# Fitting a Minibinder to an Algal Ferroxidase

The patch of target that this binder covers is mixed. Part of it is a sheet surface where tryptophan, phenylalanine, proline and valine lie close to charged and polar residues. Beside it are loops carrying more aromatic rings and arginine. A good partner has to offer grease in some places and charge in others.

The target is a ferroxidase from core chlorophytes, a group of green algae, and the sequence may be one domain of it. Ferroxidases oxidize iron(II) to iron(III). The binder is a 92-residue helical minibinder. Nothing here was measured at the bench: structures and outcomes alike are computed by a prediction model.

Target sequence: MPALRAPHHLKFKRGFSEDLRVVSSSLTENDYHHVADATMEVMAEKLEAYVEESDVDGGDVEYSQGVLTVKLGPKGTFVVNKQTPNRQIWLSSPVSGPFRFDYEGGRWRYSRDHRDLLLLLQEEIGGLVGRPLQLE

Starting binder sequence: METLRETLREIFRIVARRFGPLGEEIERRFQFLLSLKNEEQIAAMFEFFKEEVYELLEENGADPKVVEEIEEALERVQEAVERFRREERRRQ

Predicted starting complex, target first:
């Protein structure tokens, strides 16, 4: 049989607009779940504590089945979820809209401007609530 | 009164049946929305569904009439999302 794994690296030729995005999605499914679950669980734990300690009106945090929901009452609802087929984490922000994050160098980054998932949430949720938020 | 989930299912099931393989791709995307636990999550993720549908329309070179029908369906669900959010704010 031909060595199908050997031609794998030849698929990442530069010069076409889509090649850079494909490189960042090379995680195995198991590796993806490992890093994504770790990130989601830390966010869930810290946001749960933050919302409770801040006594946010209408505040509630729920994490189940790979979907994290952060309700801030009238200030809006953030939803963060795993997207396994894409090896991504997706964020719906009531402040800045939708983001699709790729795993790069130990962090979840938005491909268009390299914004970091955790720093984005710290800034936006901390700004909405009016208290510092630490997710790292 | 219909829930946001019922509205989404009704509108896009009909649309998905009409457009062959494109319809099947659209159906897979809205099935993700329908799998979410509650309507707050559905409302939050609807923007991603819209983006994916537009990407599919572009990639498949969809007929302008097909695009128009799908845009009308997206707008009707968007209106339902906005109604859901208004009602949710009243309850809080």
């Amino acid at each position: 049989m031909p060595a199908l794994r050997a031609p794998h690296h030849l698929k990442f030729k530069r010069g076409f607009s889509e090649d850079l995005r494909v490189v960042s999605s090379s995680l195995t499914e198991n590796d993806y779940h490992h890093v994504a679950d770790a990130t989601m669980e830390v966010m869930a734990e810290k946001l749960e504590a933050y919302v409770e300690e801040s006594d946010v009106d209408g505040g509630d945090v729920e994490y189940s089945q790979g979907v994290l929901t952060v309700k801030l009452g009238p200030k809006g609802t953030f939803v963060v979820n795993k997207q396994t087929p894409n090896r991504q984490i997706w964020l719906s922000s009531p402040v800045s809209g939708p983001f699709r994050f790729d795993y790069e160098g130990g962090r979840w980054r938005y491909s268009r401007d390299h914004r970091d998932l955790l720093l984005l949430l710290q800034e936006e949720i901390g700004g909405l609530v009016g208290r510092p938020l630490q997710l790292e | 009164m219909e829930t946001l989930r019922e509205t989404l299912r009704e509108i896009f099931r009909i649309v998905a049946r009409r457009f062959g393989p494109l319809g099947e791709e659209i159906e897979r995307r809205f099935q993700f929305l329908l799998s979410l636990k509650n309507e707050e999550q559905i409302a939050a993720m609807f923007e991603f569904f819209k983006e994916e549908v537009y990407e599919l329309l572009e990639e498949n070179g969809a007929d302008p009439k097909v695009v128009e029908e799908i845009e009308e369906a997206l707008e009707r669900v968007q209106e339902a999302v906005e109604r859901f959010r208004r009602e949710e704010r009243r309850r809080q």

In the starting model, the binder's helix 3 does most of the work. F48 sits among the target's W90, L91, S92, P98, F99 and R100. A44 and M45 pack on target V79, while E51 and E55 form salt bridges with target R100. Nearby, binder K37 pairs with target E62, and binder E40 with target K71.

Each design below carries two replacements and is compared with the parent sequence, meaning the best one so far.

## D63P and R86E

D63 lies in a loop of the binder and R86 on helix 4. Neither has a steady contact with the target. If the binder undergoes both replacements, its complex is predicted to form about as readily as before. P63 and E86 also stay clear of the target, which fits the flat result. The parent sequence is unchanged.

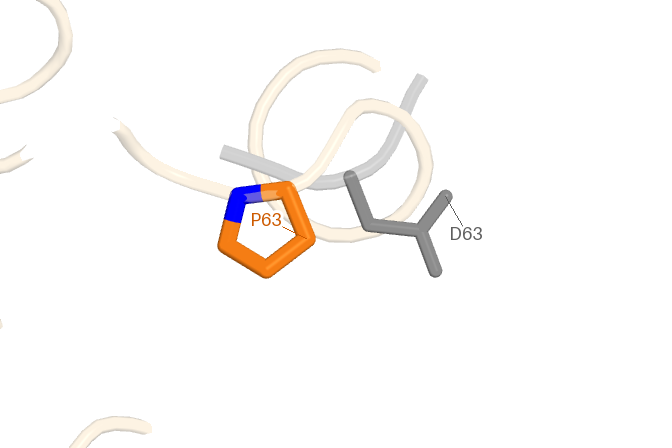
Close-up of D63P, with the old side chain gray, the new one orange and target residues blue, though none is close enough to be drawn. These views use one predicted model apiece and draw its polar contacts as dashes; a bond that most other predictions lack is treated as absent in the text.

## E40V and E55D

Both positions are on helix 3. E40 packs on target K71 and forms a salt bridge with it; E55 forms one with target R100. The double variant is predicted to engage the target more strongly than the parent sequence does. V40 only grazes T69, K71, T77 and V79, D55 has no steady contact, and binder E52 loses its packing on W90. Binder M45 gains contact with N81. The contacts lost outnumber those gained, so they don't explain the improvement, and the two replacements can't be separated. Both are carried forward.

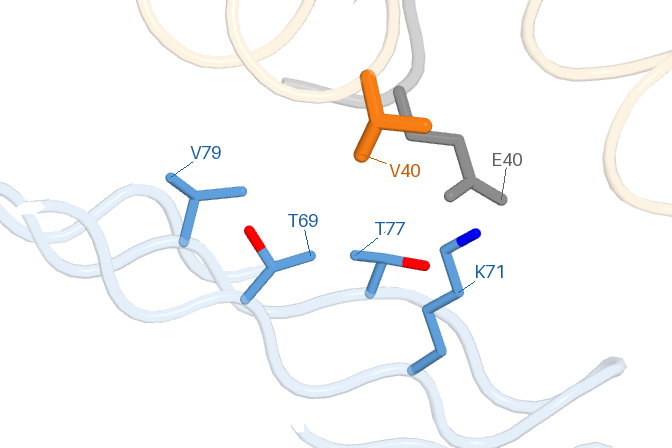
Close-up of E40V beside target residues T69, K71, T77 and V79.

## F32W and E47P

F32, on helix 2, lightly touches target N81 and Q83. E47, on helix 3, brushes target P98. If we introduce W32 and P47 together, what we expect to see is tighter predicted binding. W32 now packs on Q83 and W90, P47 has no steady contact, and binder E52 gains a salt bridge with R100. The larger aromatic surface of tryptophan probably helps, though E47P may contribute too. Both replacements join the parent sequence.

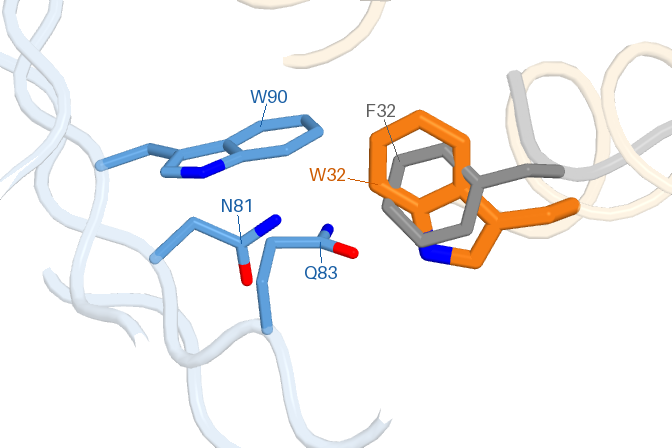
Close-up of F32W beside target residues N81, Q83 and W90.

## W32F and E52Y

This design returns position 32 to phenylalanine, giving up a tryptophan that packs on target Q83 and W90. On helix 3, it also replaces E52, which forms a salt bridge with target R100. Measured against its parent sequence, the variant is by far the weaker binder in the predictions. The model places it with no confidence, so there are no new contacts to interpret. Losing a negative charge near R100 is one plausible cause, but the smaller ring at 32 changes at the same time. Neither replacement is kept.

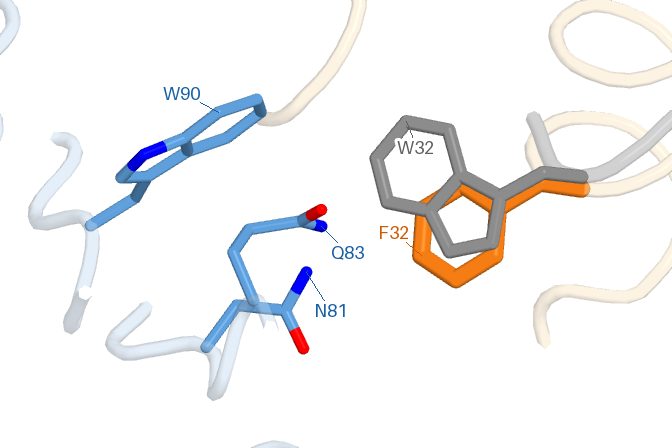
Close-up of W32F, laid onto the earlier design's pose, beside target residues N81, Q83 and W90.

## Q41E and E52Y

Q41, on helix 3, packs on target V67 and hydrogen-bonds to T69. E52 again starts with its salt bridge to R100. Think of this pair as a severe predicted downgrade to binding. E41 keeps V67 but loses the hydrogen bond, Y52 packs on target F12 instead of pairing with R100, and the whole pose shifts. E52Y is now in two poor designs, which makes it a suspect, not a proven culprit. The parent sequence stands.

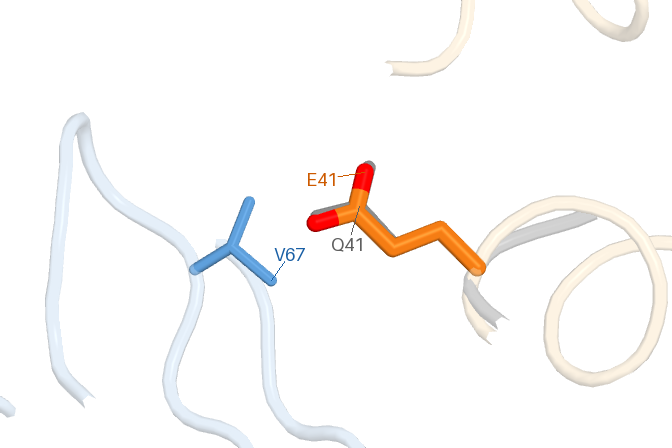
Close-up of Q41E, with the old binder laid onto the new pose, beside target residue V67.

## A44T and R85H

A44, on helix 3, packs on target V79, and its backbone hydrogen-bonds to S92. R85, on helix 4, only skims S92. Quick pass on this pair: it seems to hurt predicted binding badly. No trustworthy placement emerges for either new side chain. Threonine is bulkier than alanine and may not fit at such a close contact, but R85H could also be involved. Both replacements are dropped.

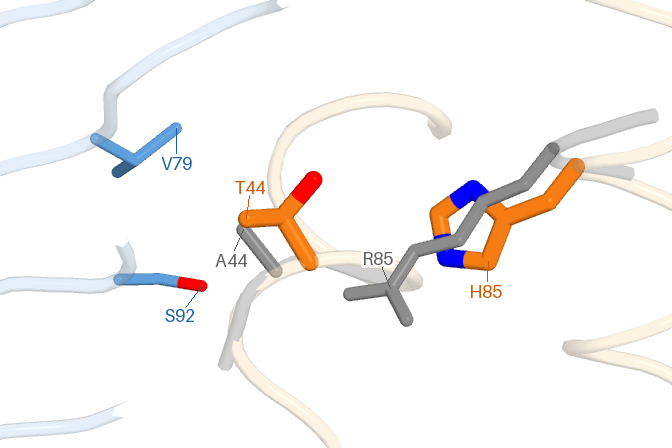
Close-up of A44T and R85H beside target residues V79 and S92.

## K50V and V67I

K50 sits on helix 3 and the binder's own V67 on helix 4. Neither touches the target steadily. If the binder undergoes these replacements, its complex is predicted to form more readily. V50 packs on target F12, while I67 remains out of contact. The pose shifts as well: binder E51 gains a salt bridge with R14 and packing on F16, and binder Y54 reaches L10. Swapping a charge for a nonpolar side chain beside F12 is a reasonable explanation, though V67I isn't ruled out. Both enter the parent sequence.

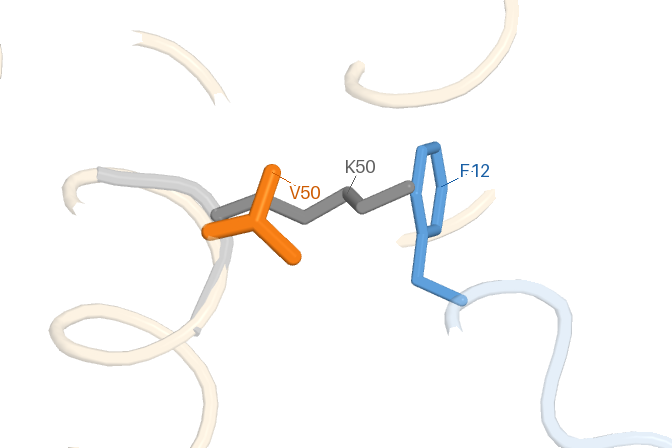
Close-up of K50V, with the old binder laid onto the new pose, beside target residue F12.

## N38Q and E88T

N38 is in a loop and E88 on helix 4, both without steady target contacts. The double variant is predicted to engage the target about as strongly as the parent sequence does. Q38 does form hydrogen bonds to target E62 and K71, and binder V40 packs on T77, yet neither gain shows in the ranking. T88 touches nothing. The parent sequence remains.

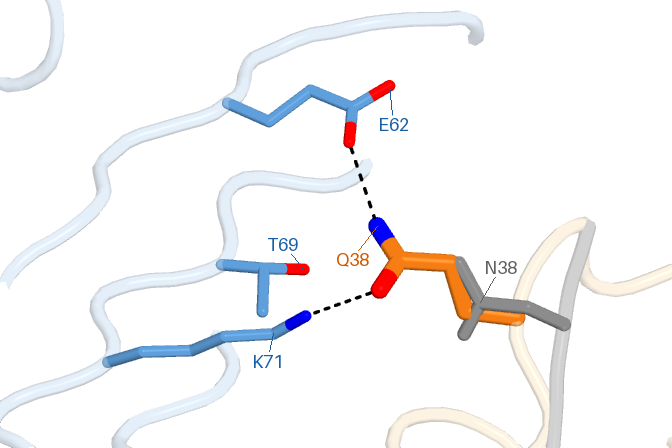
Close-up of N38Q beside target residues E62, T69 and K71.

## E52I and E68A

E52 holds its salt bridge with target R100, while E68, on helix 4, makes no steady contact. If we introduce I52 and A68, the prediction is looser binding. I52 finds no steady partner, the pose shifts, and two other contacts disappear: binder E51 with R14 and binder Y54 with F12. An uncharged side chain can't replace the attraction to arginine, a likely part of the loss. Neither replacement is kept.

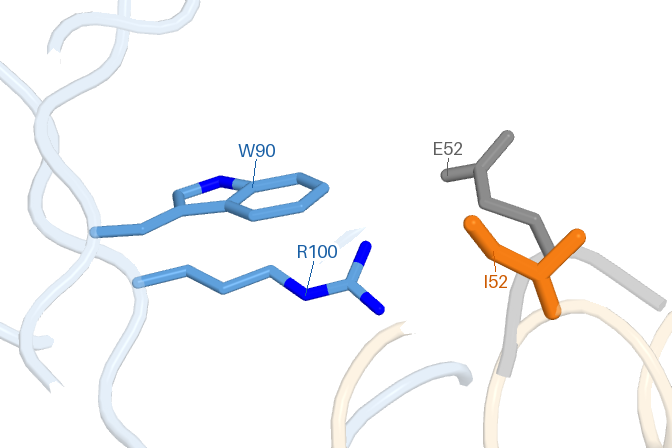
Close-up of E52I beside target residues W90 and R100.

## E51D and P64E

E51, on helix 3, has a salt bridge with target R14 and packs on F16. P64, on helix 4, lightly touches R5. Set beside its parent sequence, the variant is predicted to be neither stronger nor weaker, give or take. D51 keeps the salt bridge and its backbone hydrogen-bonds to R14, while its side chain hydrogen-bonds to S17 and the backbone of G15. It loses F16, and E64 loses R5. Keeping the negative charge probably matters more than its exact reach. The parent sequence stays.

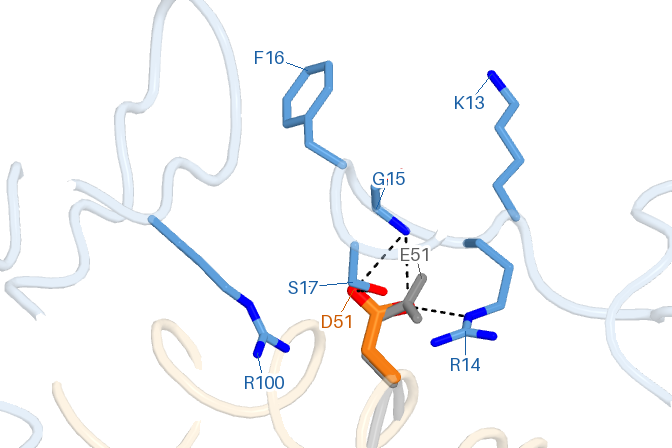
Close-up of E51D beside target residues K13, R14, G15, F16, S17 and R100.

## E58L and E88K

E58, on helix 3, forms a salt bridge with target R14; E88 has no steady contact. Think of this pair as a predicted downgrade to binding. L58 packs on F16 and K88 grazes T77, but binder E51 also loses its bridge to R14, and binder Q92 leaves G73. Trading acid for grease beside an arginine likely costs more than the F16 contact returns. Neither replacement carries on.

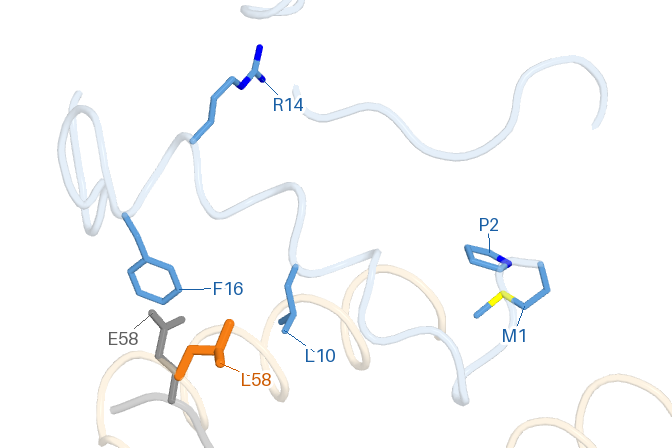
Close-up of E58L beside target residues M1, P2, L10, R14 and F16.

## V40E and P64E

V40 loosely touches target T69, K71 and T77, and P64 skims R5. This design puts glutamate back at position 40. Quick pass: the pair seems to hurt predicted binding. E40 packs on T77 without recovering its old salt bridge to K71, the pose shifts, and binder E51 loses R14. P64E also appears in the roughly neutral E51D design, so suspicion leans toward V40E. V40 and P64 remain.

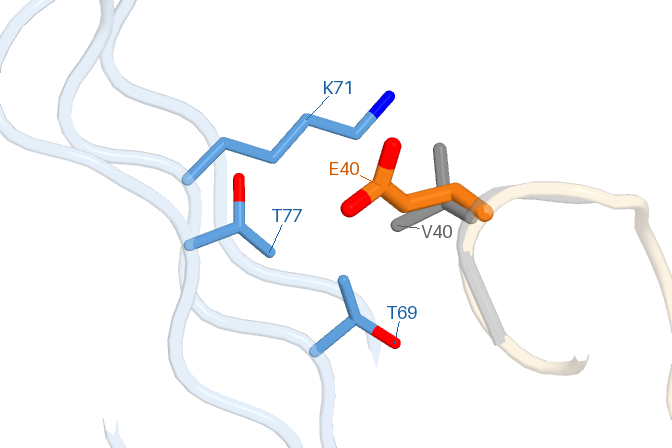
Close-up of V40E beside target residues T69, K71 and T77.

## R9E and L74F

R9, on helix 1, is out of contact. L74, on helix 4, packs on target F12. If the binder undergoes both replacements, its complex is predicted to form about as readily. That is surprising, because F74 loses F12, the pose shifts, and binder residues A44 and E51 drop contacts with S92, R14 and F16. The contacts don't explain the steady ranking. The parent sequence holds.

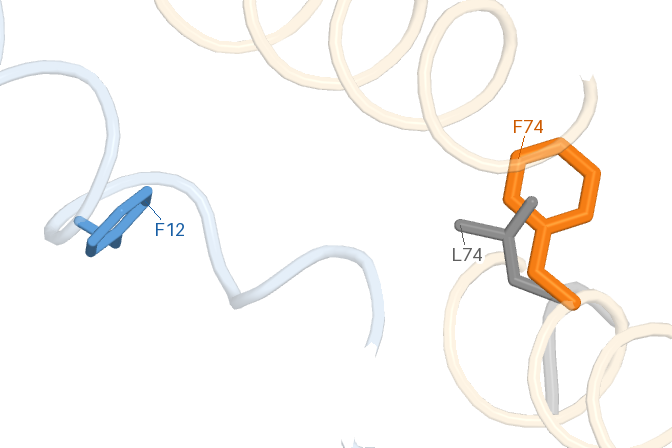
Close-up of L74F beside target residue F12.

## F48D and Y54E

F48 packs on target F16, W90, L91, P98, F99 and R100. Y54, also on helix 3, packs on L10, F12 and R14. The double variant is predicted to engage the target far less strongly than the parent sequence does, with no dependable pose. Two aromatic side chains give way to acids in largely greasy surroundings, a likely reason for the collapse. Neither is adopted.

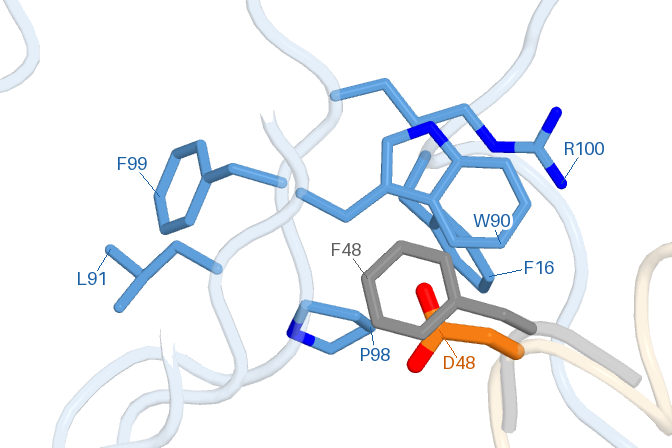
Close-up of F48D, laid onto the earlier design's pose, beside target residues F16, W90, L91, P98, F99 and R100.

## F48Q and P64A

F48 starts with the same broad packing, and P64 with its faint touch on R5. If we introduce Q48 and A64, we should expect much looser predicted binding. Q48 still packs on W90 and P98, and it hydrogen-bonds to R100 and to the backbones of L91 and F99. Even so, the ranking falls steeply. Polar contacts probably don't repay the lost aromatic surface. F48 stays.

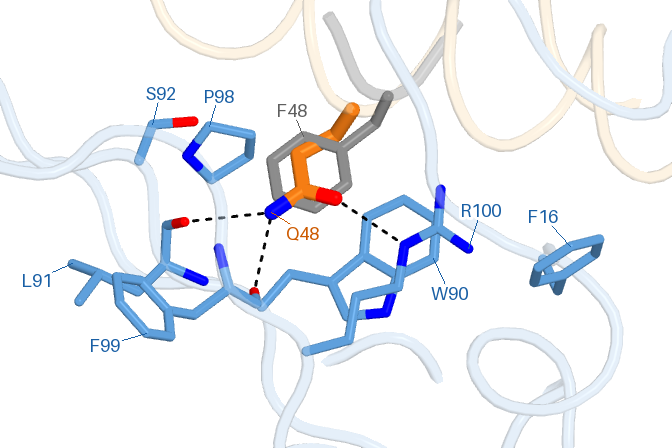
Close-up of F48Q beside target residues F16, W90, L91, S92, P98, F99 and R100.

## E51K and D55Y

E51 pairs with target R14 and packs on F16; D55 forms salt bridges with R14 and R21. Next to its parent sequence, the variant is predicted to be much the weaker binder. K51 packs on L20, Y55 packs on R21, and the pose shifts. Two negative charges vanish and a positive one arrives near arginines, so repulsion is a likely factor. Both acids are retained.

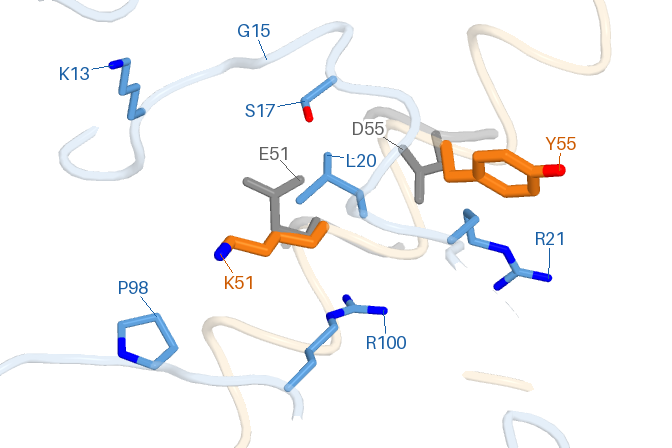
Close-up of E51K and D55Y beside target residues K13, G15, S17, L20, R21, P98 and R100.

## Q41N and P47I

Q41 packs on target V67, while P47 lightly touches F16 and P98. Think of this pair as a predicted downgrade to binding. N41 hydrogen-bonds to T69 but loses V67, and I47 packs on P98. The pose shifts, and binder E51 leaves F16. Asparagine's shorter side chain may explain the lost V67 contact, but the blame can't be divided. Q41 and P47 stay.

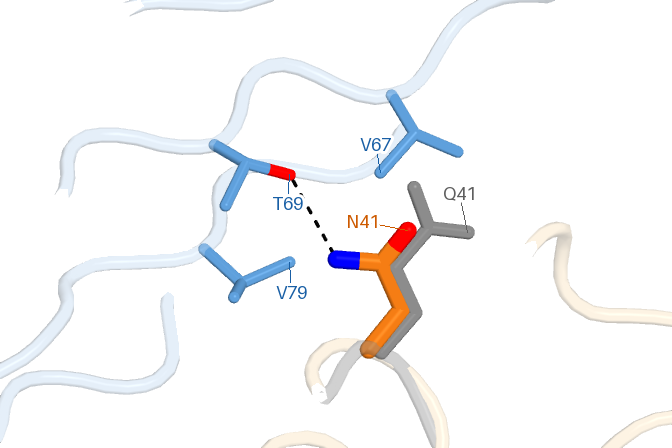
Close-up of Q41N beside target residues V67, T69 and V79.

## V50R and E71F

V50 packs on target F12. E71, on helix 4, packs on K11, and its side chain hydrogen-bonds to that residue's backbone. Quick pass: the pair seems to hurt predicted binding. R50 merely grazes R5, F71 touches nothing steadily, and binder residues E51 and Y54 lose R14 and F12. A positive charge suits neither F12 nor nearby R5, a probable contributor. The parent sequence is kept.

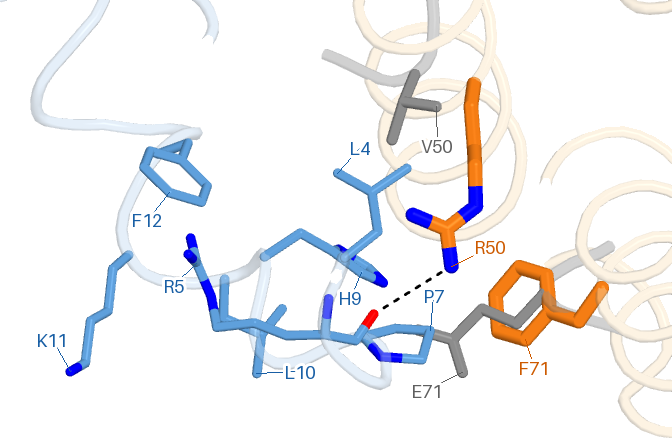
Close-up of E71F and V50R beside target residues L4, R5, P7, H9, L10, K11 and F12.

## F12Y and L56V

The binder's own F12, on helix 1, and L56, on helix 3, both lack steady target contacts. If the binder undergoes these replacements, its complex is predicted to form more readily. Y12 and V56 don't touch the target either, so the contacts offer no explanation. Both are carried forward.

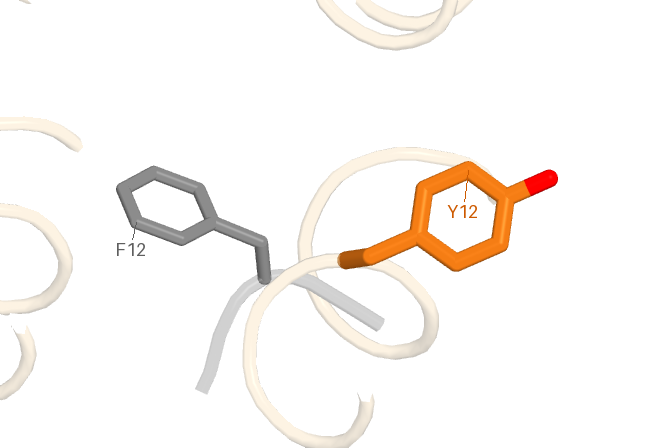
Close-up of F12Y, with no target residue close enough to be drawn.

## The final design

This last variant is the overall best, predicted to be far better than the starting design, with a confidently modelled interface.

Final binder sequence: METLRETLREIYRIVARRFGPLGEEIERRFQWLLSLKNEVQIAAMFPFFVEEVYDVLEENGADPKVIEEIEEALERVQEAVERFRREERRRQ

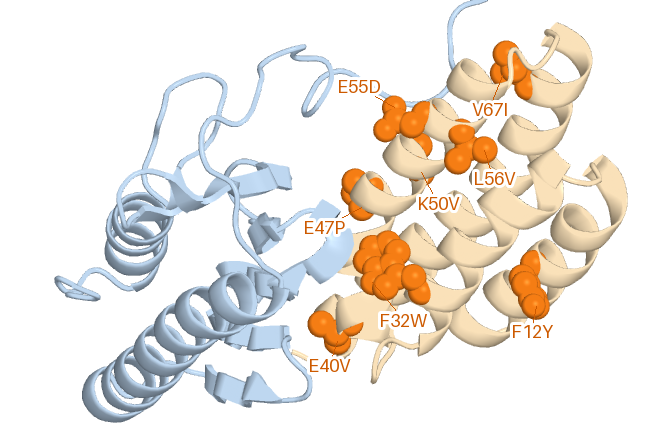
The whole final complex, with the target pale blue, the binder pale orange and side chains that differ from the start shown as orange spheres.

## What this target wants from a binder

The predictions favor a large aromatic side chain at binder position 48, against the target's W90, P98 and F99. Aspartate and glutamine there both coincide with steep losses, even when glutamine gains hydrogen bonds. Tryptophan at 32 adds contact with W90, though its benefit was never isolated.

Near target R14 and R100, they favor acids at 51, 52, 55 and 58. Aspartate seems tolerable at 51, but lysine there, tyrosine or isoleucine at 52, tyrosine at 55 and leucine at 58 all occur in weaker designs.

Elsewhere, small and nonpolar looks best: valine at 50 beside target F12, valine at 40, and alanine at 44 against V79. Glutamine at 41 is worth keeping for its contact with V67.

What to avoid is a polar side chain in place of F48, or a positive charge facing the arginines. Because replacements came in pairs, most of these lessons are leanings. The final gain, made away from the interface, is a reminder that contacts don't tell the whole story.